Mutations in an antibody Fv against a DUF433 domain-containing protein

Target, DUF433 domain-containing protein: MNNITIDPTIRFGKPTIKGTRITVEEVIGALAGGMDFAEITKEYGLTKNQILFAVKYVAGWMQGEVTQKYEMLARC

Starting Fv, numbered sequentially along its heavy (H:) and light (L:) chains: VH: EVQLVQSGGDLVQPGGSLRLSCAVSGFIVSEYEPTWVRQAPGRGLEWVSLIDHDGGTAYADSVKGRFTISRDNSKNTLYLQMNSLRVEDTAVYYCARLPINGKKEDDEDYWGQGTLVTVSS VL: DIQMTQSPSALSASVGDRVTITCQASQDVGNFLNWYQQKPGKAPKLLIYDAKKLETGVPSRFSGGGSGTDFTFTISSLQPEDIATYYCHQDYKDPSTFGQGTKVELK

Predicted starting complex, target first:
């Protein structure tokens, strides 16, 4: 899904939520720092779905890493 | 209290170099994305450069390759190194902290007093 | 680069008049549009951010409107202290860019 933008003219090409300049890293950092969704909505002006786009993006990276690891083991 | 105190403006010849300084108090420069904005006499505002908290830099095409933004975190000071100066670089230069859109708690602007750079033969 | 075009470049109005300035972006900037006021010899001052939001301490006679590519700035009842040059500014994409400015003068 194209809910995340990677554009070198926005935040130096860091992944951002489409239509914003808020980075995935900033959203994940806010959650890790203990902010809940309501606080992030107030701070960044993001909807619940936009916060979840950031979370899903990171989760997708994790799944890709796991898949690649299993492919390596199958070759051995 | 936030203050941005500028220095380093001068009269220089075309092809010369100059370094502008912006000493900051009231916030930590490395936690924000401070910016240089210039205004030629009788003209509008022109964004010049920005440095983000990770040290990433961006420049207007008109200055790219000639100007370098930097900061010294130990002095809480922002710099603009200007090389290969041209007559069209003549302007009042402002350092600023501008709001980052999409963050409601960062909605205030702060500006230095401006410093004049004149490039003339 | 995103070009910002203001209209008009200058205007004259009387105290109490409604003043409207428009700003057009060459590409969609969402709500990432700010309005600055600048008086001669002074640094600019932010009035409106995120297209429509008033900065703290800004009088309610100032307002912003629009989104995407077409934006408006309105002074509902011009006061003598509002004589200044006004700039729109997009901060969606680098480089951020300013409009050419609109000089507001007393008639």
């Amino acid at each position: 899904m194209n809910n995340i933008t990677i554009d070198p003219t926005i935040r130096f090409g860091k992944p951002t939520i489409k239509g914003t300049r808020i980075t995935v890293e900033e959203v994940i950092g806010a959650l890790a720092g203990g902010m809940d969704f309501a606080e992030i909505t107030k701070e960044y002006g993001l909807t619940k779905n936009q916060i979840l786009f950031a979370v899903k993006y990171v989760a997708g990276w994790m799944q890709g890493e796991v898949t690649q690891k299993y492919e390596m083991l199958a070759r051995c | 209290e936030v203050q941005l105190v500028q220095s380093g403006g001068d009269l220089v010849q075309p092809g010369g170099s100059l370094r502008l300084s912006c000493a900051v108090s009231g916030f930590i420069v490395s936690e924000y994305e401070p910016t240089w904005v210039r205004q030629a006499p009788g003209r509008g505002l022109e964004w010049v450069s920005l440095i983000d908290h990770d040290g990433g830099t961006a420049y207007a095409d008109s200055v790219k390759g000639r100007f370098t933004i930097s900061r010294d975190n130990s002095k809480n000071t922002l710099y603009l190194q200007m090389n290969s100066l041209r007559v069209e670089d003549t302007a009042v230069y402002y350092c600023a902290r501008l709001p980052i859109n999409g963050k409601k708690e960062d909605d205030e602007d702060y500006w230095g007093q401006g410093t004049l750079v004149t490039v003339s033969s | 680069d995103i070009q910002m075009t203001q209209s008009p470049s200058a205007l004259s109005a009387s105290v109490g008049d409604r003043v409207t300035i428009t700003c057009q972006a060459s590409q969609d900037v969402g709500n990432f549009l700010n309005w600055y006021q600048q008086k001669p010899g002074k640094a600019p001052k932010l009035l409106i951010y995120d297209a429509k939001k008033l900065e703290t301490g800004v009088p309610s006679r100032f307002s912003g409107g629009g989104s995407g590519t077409d934006f408006t700035f309105t002074i509902s009842s011009l006061q003598p202290e509002d004589i200044a040059t006004y700039y729109c500014h997009q901060d969606y994409k680098d480089p951020s860019t300013f409009g050419q400015g609109t000089k507001v003068e007393l008639k």

All structures and binding outcomes here are in silico predictions, reflecting a model's judgment of the interface rather than any measurement.

Variant 1. H:Gly102 to Asp and H:Lys103 to Gly make CDR-H3 more negative and shift its flexible glycine along by one position. The starting design cannot be placed reliably on the target, so what the old residues touch is unknown. The variant ranks about level with the start, which remains the incumbent. Its placement is just as uncertain, leaving no contacts to interpret.

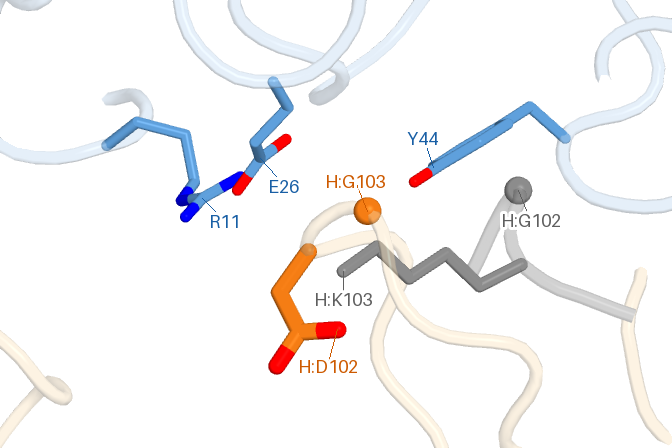
H:Gly102 to Asp and H:Lys103 to Gly near target Arg11, Glu26 and Tyr44, with the old binder laid onto the new pose, old side chains in gray, new ones in orange and target residues in blue. Only one of the repeated predictions is pictured each time, with dashes for its possible hydrogen bonds; the text follows the consensus of the predictions, so the two can differ.

Variant 2. H:Ala58 to Ile enlarges a nonpolar side chain in CDR-H2, while L:Asp94 to His removes a negative charge from CDR-L3. Neither old residue has a known partner. The pair underperforms the incumbent in silico and is dropped. No dependable binding mode emerges, so contacts cannot say which mutation is responsible.

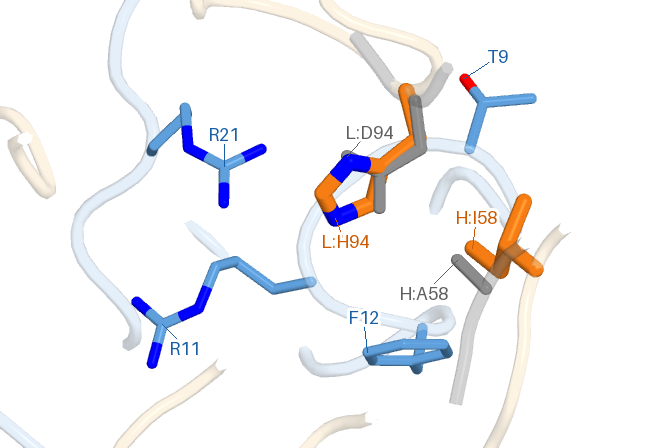
H:Ala58 to Ile and L:Asp94 to His, with target Thr9, Arg11, Phe12 and Arg21.

Variant 3. L:Tyr92 to Lys and L:Asp94 to Asn make CDR-L3 more positive, replacing a ring and an acid whose contacts are undefined. This combination ranks lower, and the start stays in place. The Fv still has no settled position on the target, and the decline has no clear structural explanation.

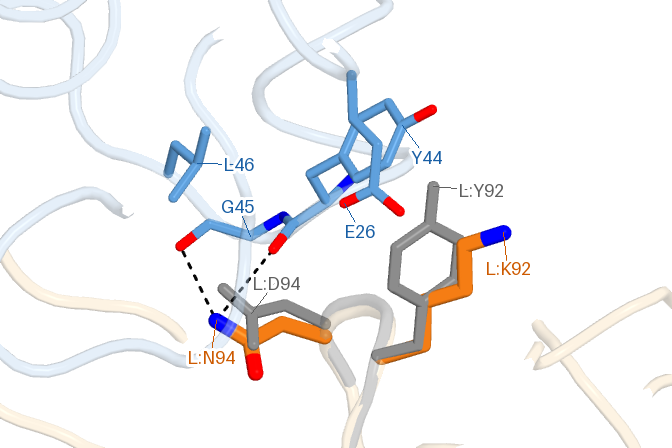
L:Tyr92 to Lys and L:Asp94 to Asn, with the old binder overlaid on the new pose beside target Glu26, Tyr44, Gly45 and Leu46.

Variant 4. L:Tyr92 to Asp and L:Asp94 to His alter the same two positions, still without known partners, in effect moving the acid to where the ring sits. The mutations are predicted to weaken binding and are not kept. The modelled complex remains unreliable. Opposite charges at L:92 have now both accompanied a decline, which may point to loss of the ring, though L:Asp94 is also replaced each time.

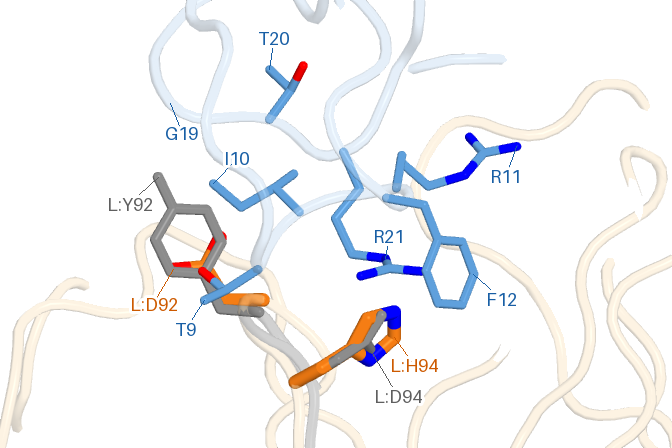
L:Tyr92 to Asp and L:Asp94 to His, with target Thr9 through Phe12 and Gly19 through Arg21.

Variant 5. L:Phe32 to Met exchanges a rigid ring in CDR-L1, with no assignable contacts, for a flexible nonpolar chain. The variant outperforms the start in silico and becomes the incumbent. The Fv now takes up a credible position, with L:Met32 resting against target Thr20 and Arg21. Methionine may follow the contour of this target loop more easily than phenylalanine, although there is no trustworthy earlier structure for comparison.

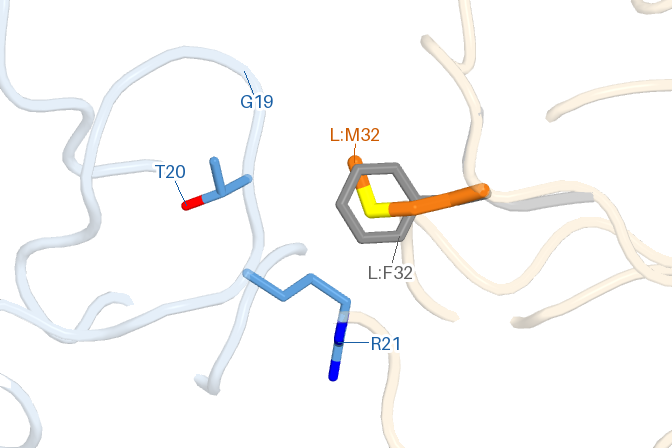
L:Phe32 to Met beside target Gly19, Thr20 and Arg21.

Variant 6. H:Thr57 to Val replaces a hydroxyl with a methyl group in a CDR-H2 residue that only grazes target Phe12. The ranking is essentially unchanged, so the incumbent keeps threonine. Valine makes the same marginal contact, suggesting that polarity matters little here. Elsewhere, H:Glu105 is no longer close to the similarly charged target Glu43, with no evident benefit.

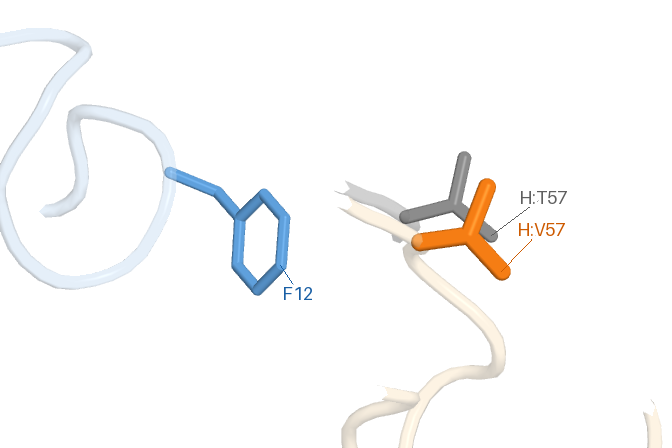
H:Thr57 to Val beside target Phe12.

Variant 7. H:Leu50 to Asp puts an acid in place of a CDR-H2 side chain that lies against target Phe12. The variant is predicted to bind worse, and leucine stays. The complex is no longer well defined. A likely reason is that aspartate offers the phenyl ring less nonpolar surface, and its charge is costly to shield from water.

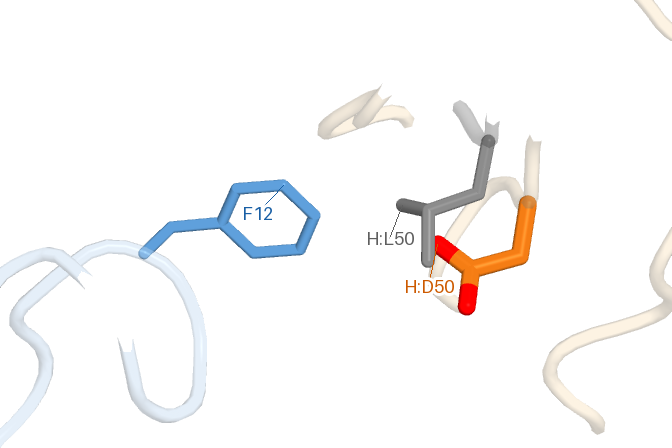
H:Leu50 to Asp beside target Phe12.

Variant 8. L:Tyr92 to Glu and L:Asp94 to Gln both fall in CDR-L3. In the incumbent, L:Tyr92 leans on target Ile10 and forms a backbone hydrogen bond to target Arg21. L:Asp94 sits against target Thr9, shares a backbone-to-backbone hydrogen bond with it, and makes a salt bridge with target Arg21. The variant ranks far worse and is discarded. It has no reliable placement, plausibly because losing both side chains loosens the hold on two target loops at once. Their separate contributions are unknown.

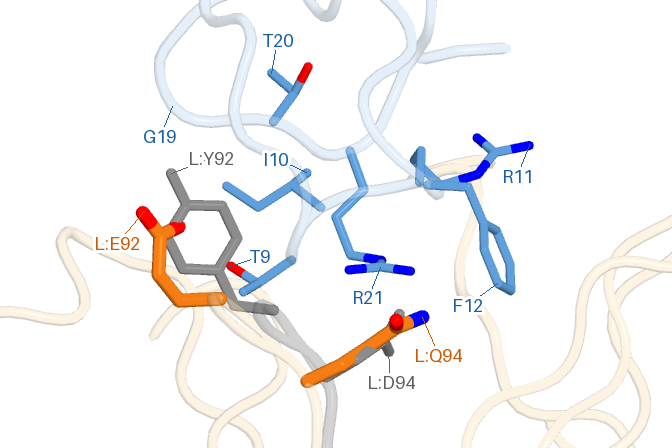
L:Tyr92 to Glu and L:Asp94 to Gln, with target Thr9 through Phe12 and Gly19 through Arg21.

Variant 9. H:Asp54 to Leu and H:Gly102 to Phe add hydrophobic side chains to CDR-H2 and CDR-H3. The aspartate forms a salt bridge with target Lys14, while the glycine lightly brushes target Ile22, Glu43 and Tyr44. Together they are predicted to weaken binding, and neither is retained. The binding mode becomes uncertain. Leucine cannot preserve the ion pair, and phenylalanine may crowd the target or restrict the loop; either could account for the result.

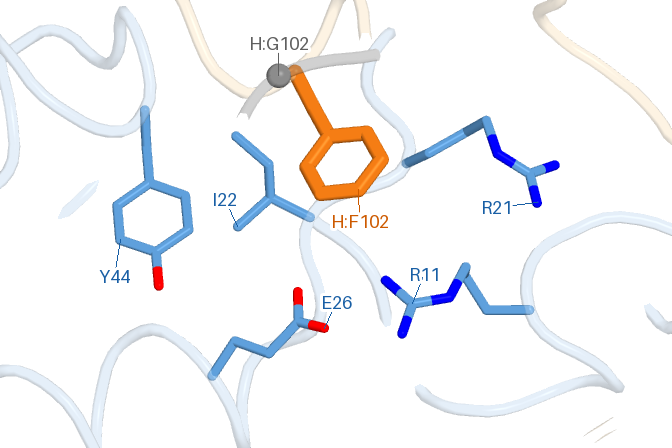
H:Gly102 to Phe among target Arg11, Arg21, Ile22, Glu26 and Tyr44.

Variant 10. L:Lys93 to Pro changes a CDR-L3 residue that pairs its charge with target Asp7 and lies along target Ile10. Proline ranks lower, so lysine remains. The model can no longer position the Fv with confidence. Proline lacks both the charge and the reach of lysine, and its constrained backbone may also disturb the hydrogen bonds made by its two neighbours.

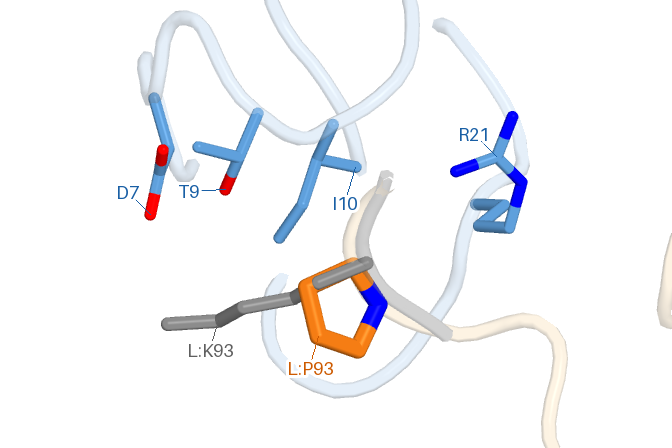
L:Lys93 to Pro, with target Asp7, Thr9, Ile10 and Arg21.

Variant 11. H:His53 to Thr shrinks a CDR-H2 residue in faint contact with target Arg11 and Lys14. Predicted binding is about the same, and the incumbent stands. Threonine has no consistent target contact, while H:Lys104 comes to rest against target Glu43. The histidine therefore appears to contribute little.

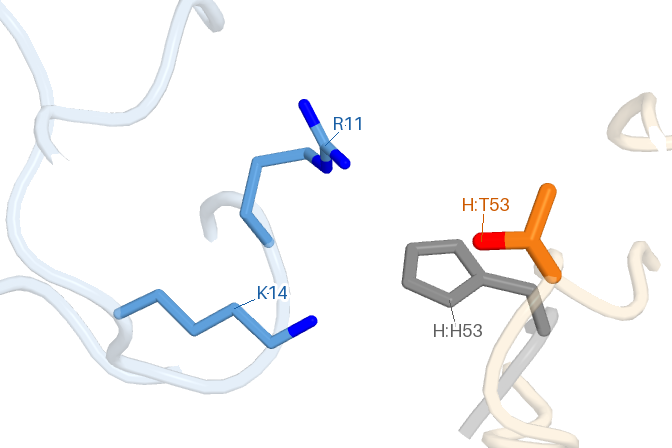
H:His53 to Thr near target Arg11 and Lys14.

Variant 12. L:Tyr92 to Phe removes only the hydroxyl from the residue that contacts target Ile10 and makes a backbone hydrogen bond to target Arg21. The two designs rank about equally, and tyrosine is carried forward. Phenylalanine preserves both interactions and also meets target Gly19 and Thr20. This suggests that the ring is the useful part of the side chain and the hydroxyl is dispensable.

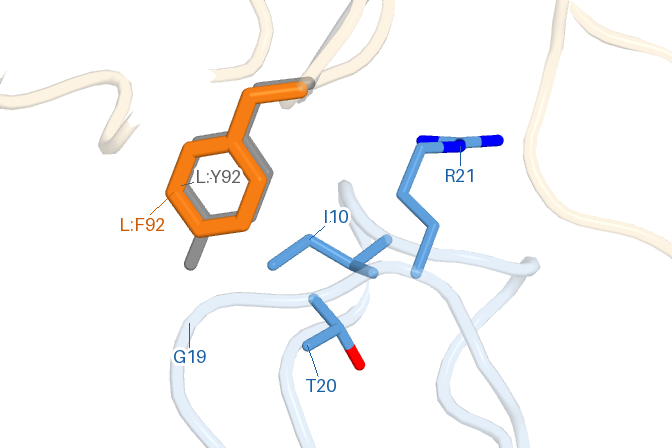
L:Tyr92 to Phe, with target Ile10, Gly19, Thr20 and Arg21.

Variant 13. H:Gly56 to Arg adds a long side chain to CDR-H2, and L:Asp91 to Asn neutralizes an acid in CDR-L3. The old residues only skim target Phe12 and Arg21, respectively. The pair is predicted to strengthen binding, and both mutations enter the incumbent. H:Arg56 presses against target Phe12, while L:Asn91 stays at the fringe of target Arg21. Fuller coverage of the phenyl ring may outweigh the new arginine's proximity to the positive target Lys14, but neither mutation is tested alone.

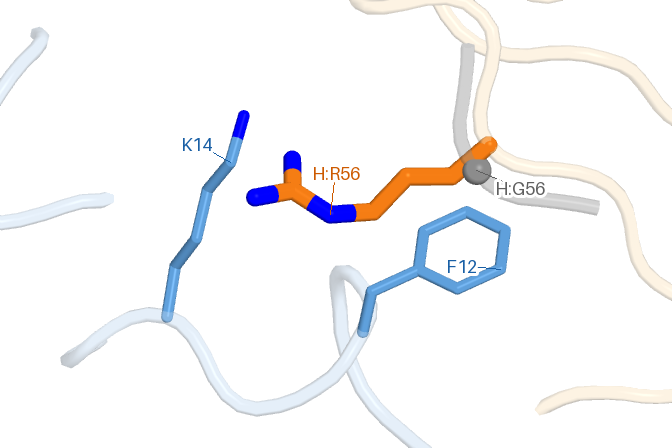
H:Gly56 to Arg beside target Phe12 and Lys14.

Variant 14. L:Asn91 to Trp and L:Tyr92 to Glu change adjacent CDR-L3 residues. The asparagine scarcely reaches target Arg21; the tyrosine contacts target Ile10 and Gly19 and has its backbone hydrogen bond to target Arg21. In silico this variant underperforms, leaving the incumbent as it is. Tryptophan settles against target Arg21, and glutamate keeps the hydrogen bond but loses the ring's packing. H:Glu33 also loses a salt bridge with target Arg21, and L:Lys93 takes over from L:Asp94 in packing against target Thr9. The missing tyrosine ring is a plausible cause, though tryptophan's bulk may contribute.

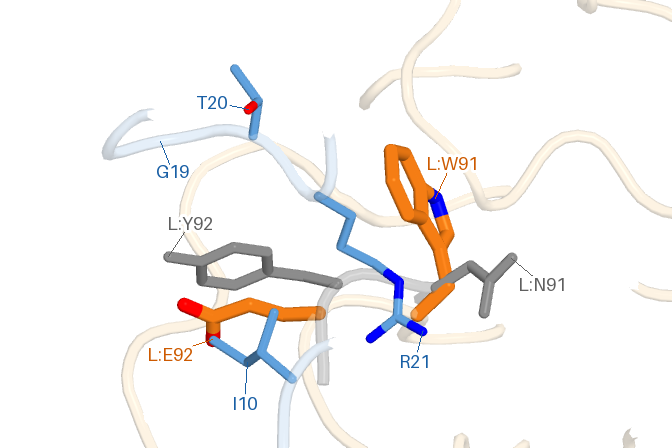
L:Asn91 to Trp and L:Tyr92 to Glu, with target Ile10, Gly19, Thr20 and Arg21.

Variant 15. H:Ile100 to Arg replaces a CDR-H3 residue with no persistent target contact, and L:Asn91 to Thr replaces one just within reach of target Arg21. The variant ranks higher and takes over as incumbent. H:Arg100 lies against target Arg21 and forms a backbone hydrogen bond to it, despite their like charges, while L:Thr91 remains peripheral. H:Asn101 gains packing with target Arg11 and a hydrogen bond to target Arg21. Meanwhile, H:Glu33 and L:Asp94 lose their salt bridges with target Arg21, and L:Asp94 loses its packing against target Thr9. The new CDR-H3 contacts seem to outweigh these losses, although the gain can be credited only to the pair.

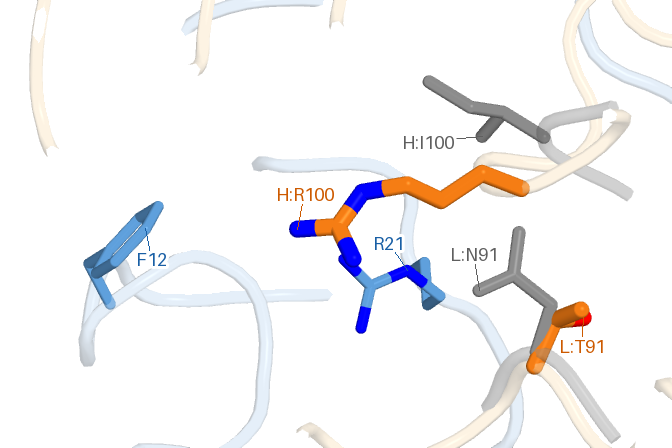
H:Ile100 to Arg and L:Asn91 to Thr near target Phe12 and Arg21.

Variant 16. L:Thr91 to Asp restores the original acid at the edge of target Arg21. L:Tyr92 to His puts a smaller, more polar ring on the residue that contacts target Ile10 and makes a backbone hydrogen bond to target Arg21. This design is predicted to bind far worse and is rejected. Histidine retains the hydrogen bond without the packing, and the aspartate's contact stays slight. H:Glu33 and L:Asp94 regain their salt bridges with target Arg21, but H:Asn101 loses its hold on target Arg11 and Arg21, and H:Lys103 loses its salt bridge with target Glu26. The restored ion pairs apparently cannot make up for the lost ring packing and CDR-H3 contacts.

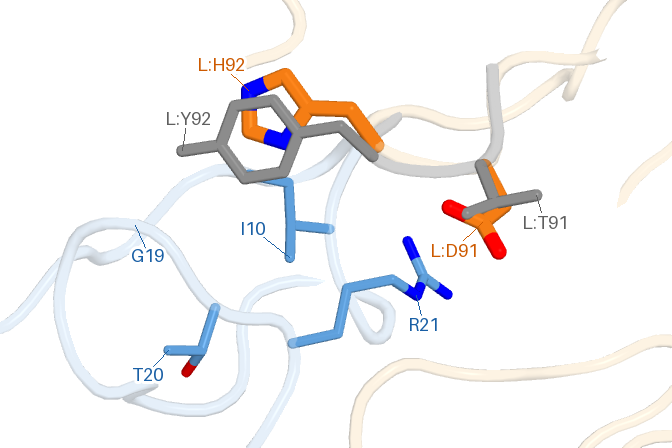
L:Thr91 to Asp and L:Tyr92 to His, with target Ile10, Gly19, Thr20 and Arg21.

Variant 17. H:Ala58 to Thr enlarges a residue lying against target Phe12. H:Lys103 to Ser shortens one that forms a salt bridge with target Glu26, rests on target Tyr44 and passes near the positive target Arg11. The pair ranks worse and is not adopted. Threonine still contacts target Phe12, but serine merely brushes target Ile22. H:Arg100 loses its packing with target Arg21, H:Asn101 loses its contacts with target Arg11 and Arg21, and H:Glu105 approaches the negative target Glu43. The lysine may anchor CDR-H3 in this pose, although an effect of H:Thr58 cannot be excluded. Its removal in variant 1 shows no net cost, perhaps because that background has no settled pose to anchor.

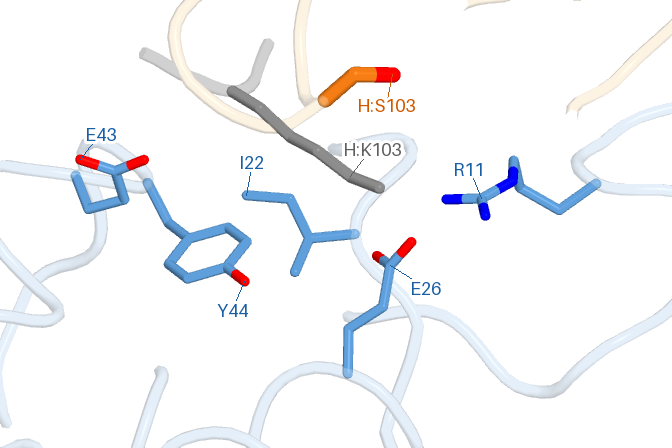
H:Lys103 to Ser among target Arg11, Ile22, Glu26, Glu43 and Tyr44.

The best design overall is variant 15, which differs from the start by H:Gly56 to Arg, H:Ile100 to Arg, L:Phe32 to Met and L:Asp91 to Thr. It ranks far better than the start, and its interface is predicted with moderate confidence.

Final sequence: VH: EVQLVQSGGDLVQPGGSLRLSCAVSGFIVSEYEPTWVRQAPGRGLEWVSLIDHDGRTAYADSVKGRFTISRDNSKNTLYLQMNSLRVEDTAVYYCARLPRNGKKEDDEDYWGQGTLVTVSS VL: DIQMTQSPSALSASVGDRVTITCQASQDVGNMLNWYQQKPGKAPKLLIYDAKKLETGVPSRFSGGGSGTDFTFTISSLQPEDIATYYCHQTYKDPSTFGQGTKVELK

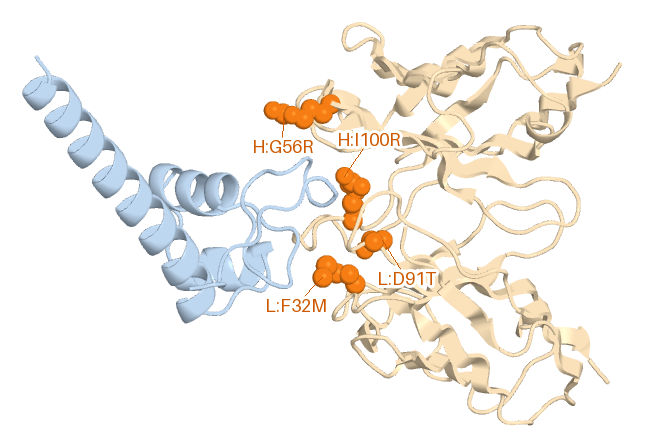
The whole final complex, with the target in pale blue, the binder in pale orange and the side chains that differ from the start as orange spheres.

Against this target, the predictions favor close packing around the loop residues Ile10, Phe12 and Arg21. Target Phe12 is surrounded by H:Leu50, H:Asp52, H:Arg56 and H:Ala58, with a nonpolar side chain preferred at H:50 and probably a long one at H:56. Methionine at L:32, against target Thr20 and Arg21, is the only mutation that improves the ranking in isolation. Target Ile10 appears to suit a large, mostly nonpolar ring at L:92, either tyrosine or phenylalanine. At target Arg21, the favored design uses packing and hydrogen bonds from H:Arg100 and H:Asn101, with a small neutral residue at L:91.

Around this core, the predictions favor keeping complementary charges: L:Lys93 for target Asp7, H:Asp54 for target Lys14 and H:Lys103 for target Glu26. Backbone hydrogen bonds join L:Asp94 to target Thr9 and H:Lys104 to target Glu43, while the substitutions tried at H:53 and H:57 make little difference.

The predictions disfavor aspartate at H:50 and proline at L:93. On the weaker evidence of paired mutations, they also disfavor histidine or a charged residue at L:92, a larger residue at H:58, and replacement of L:Asp94. Charge matching alone is a poor guide at target Arg21, where the favored design gives up salt bridges and tolerates a nearby like charge while gaining packing and hydrogen bonds.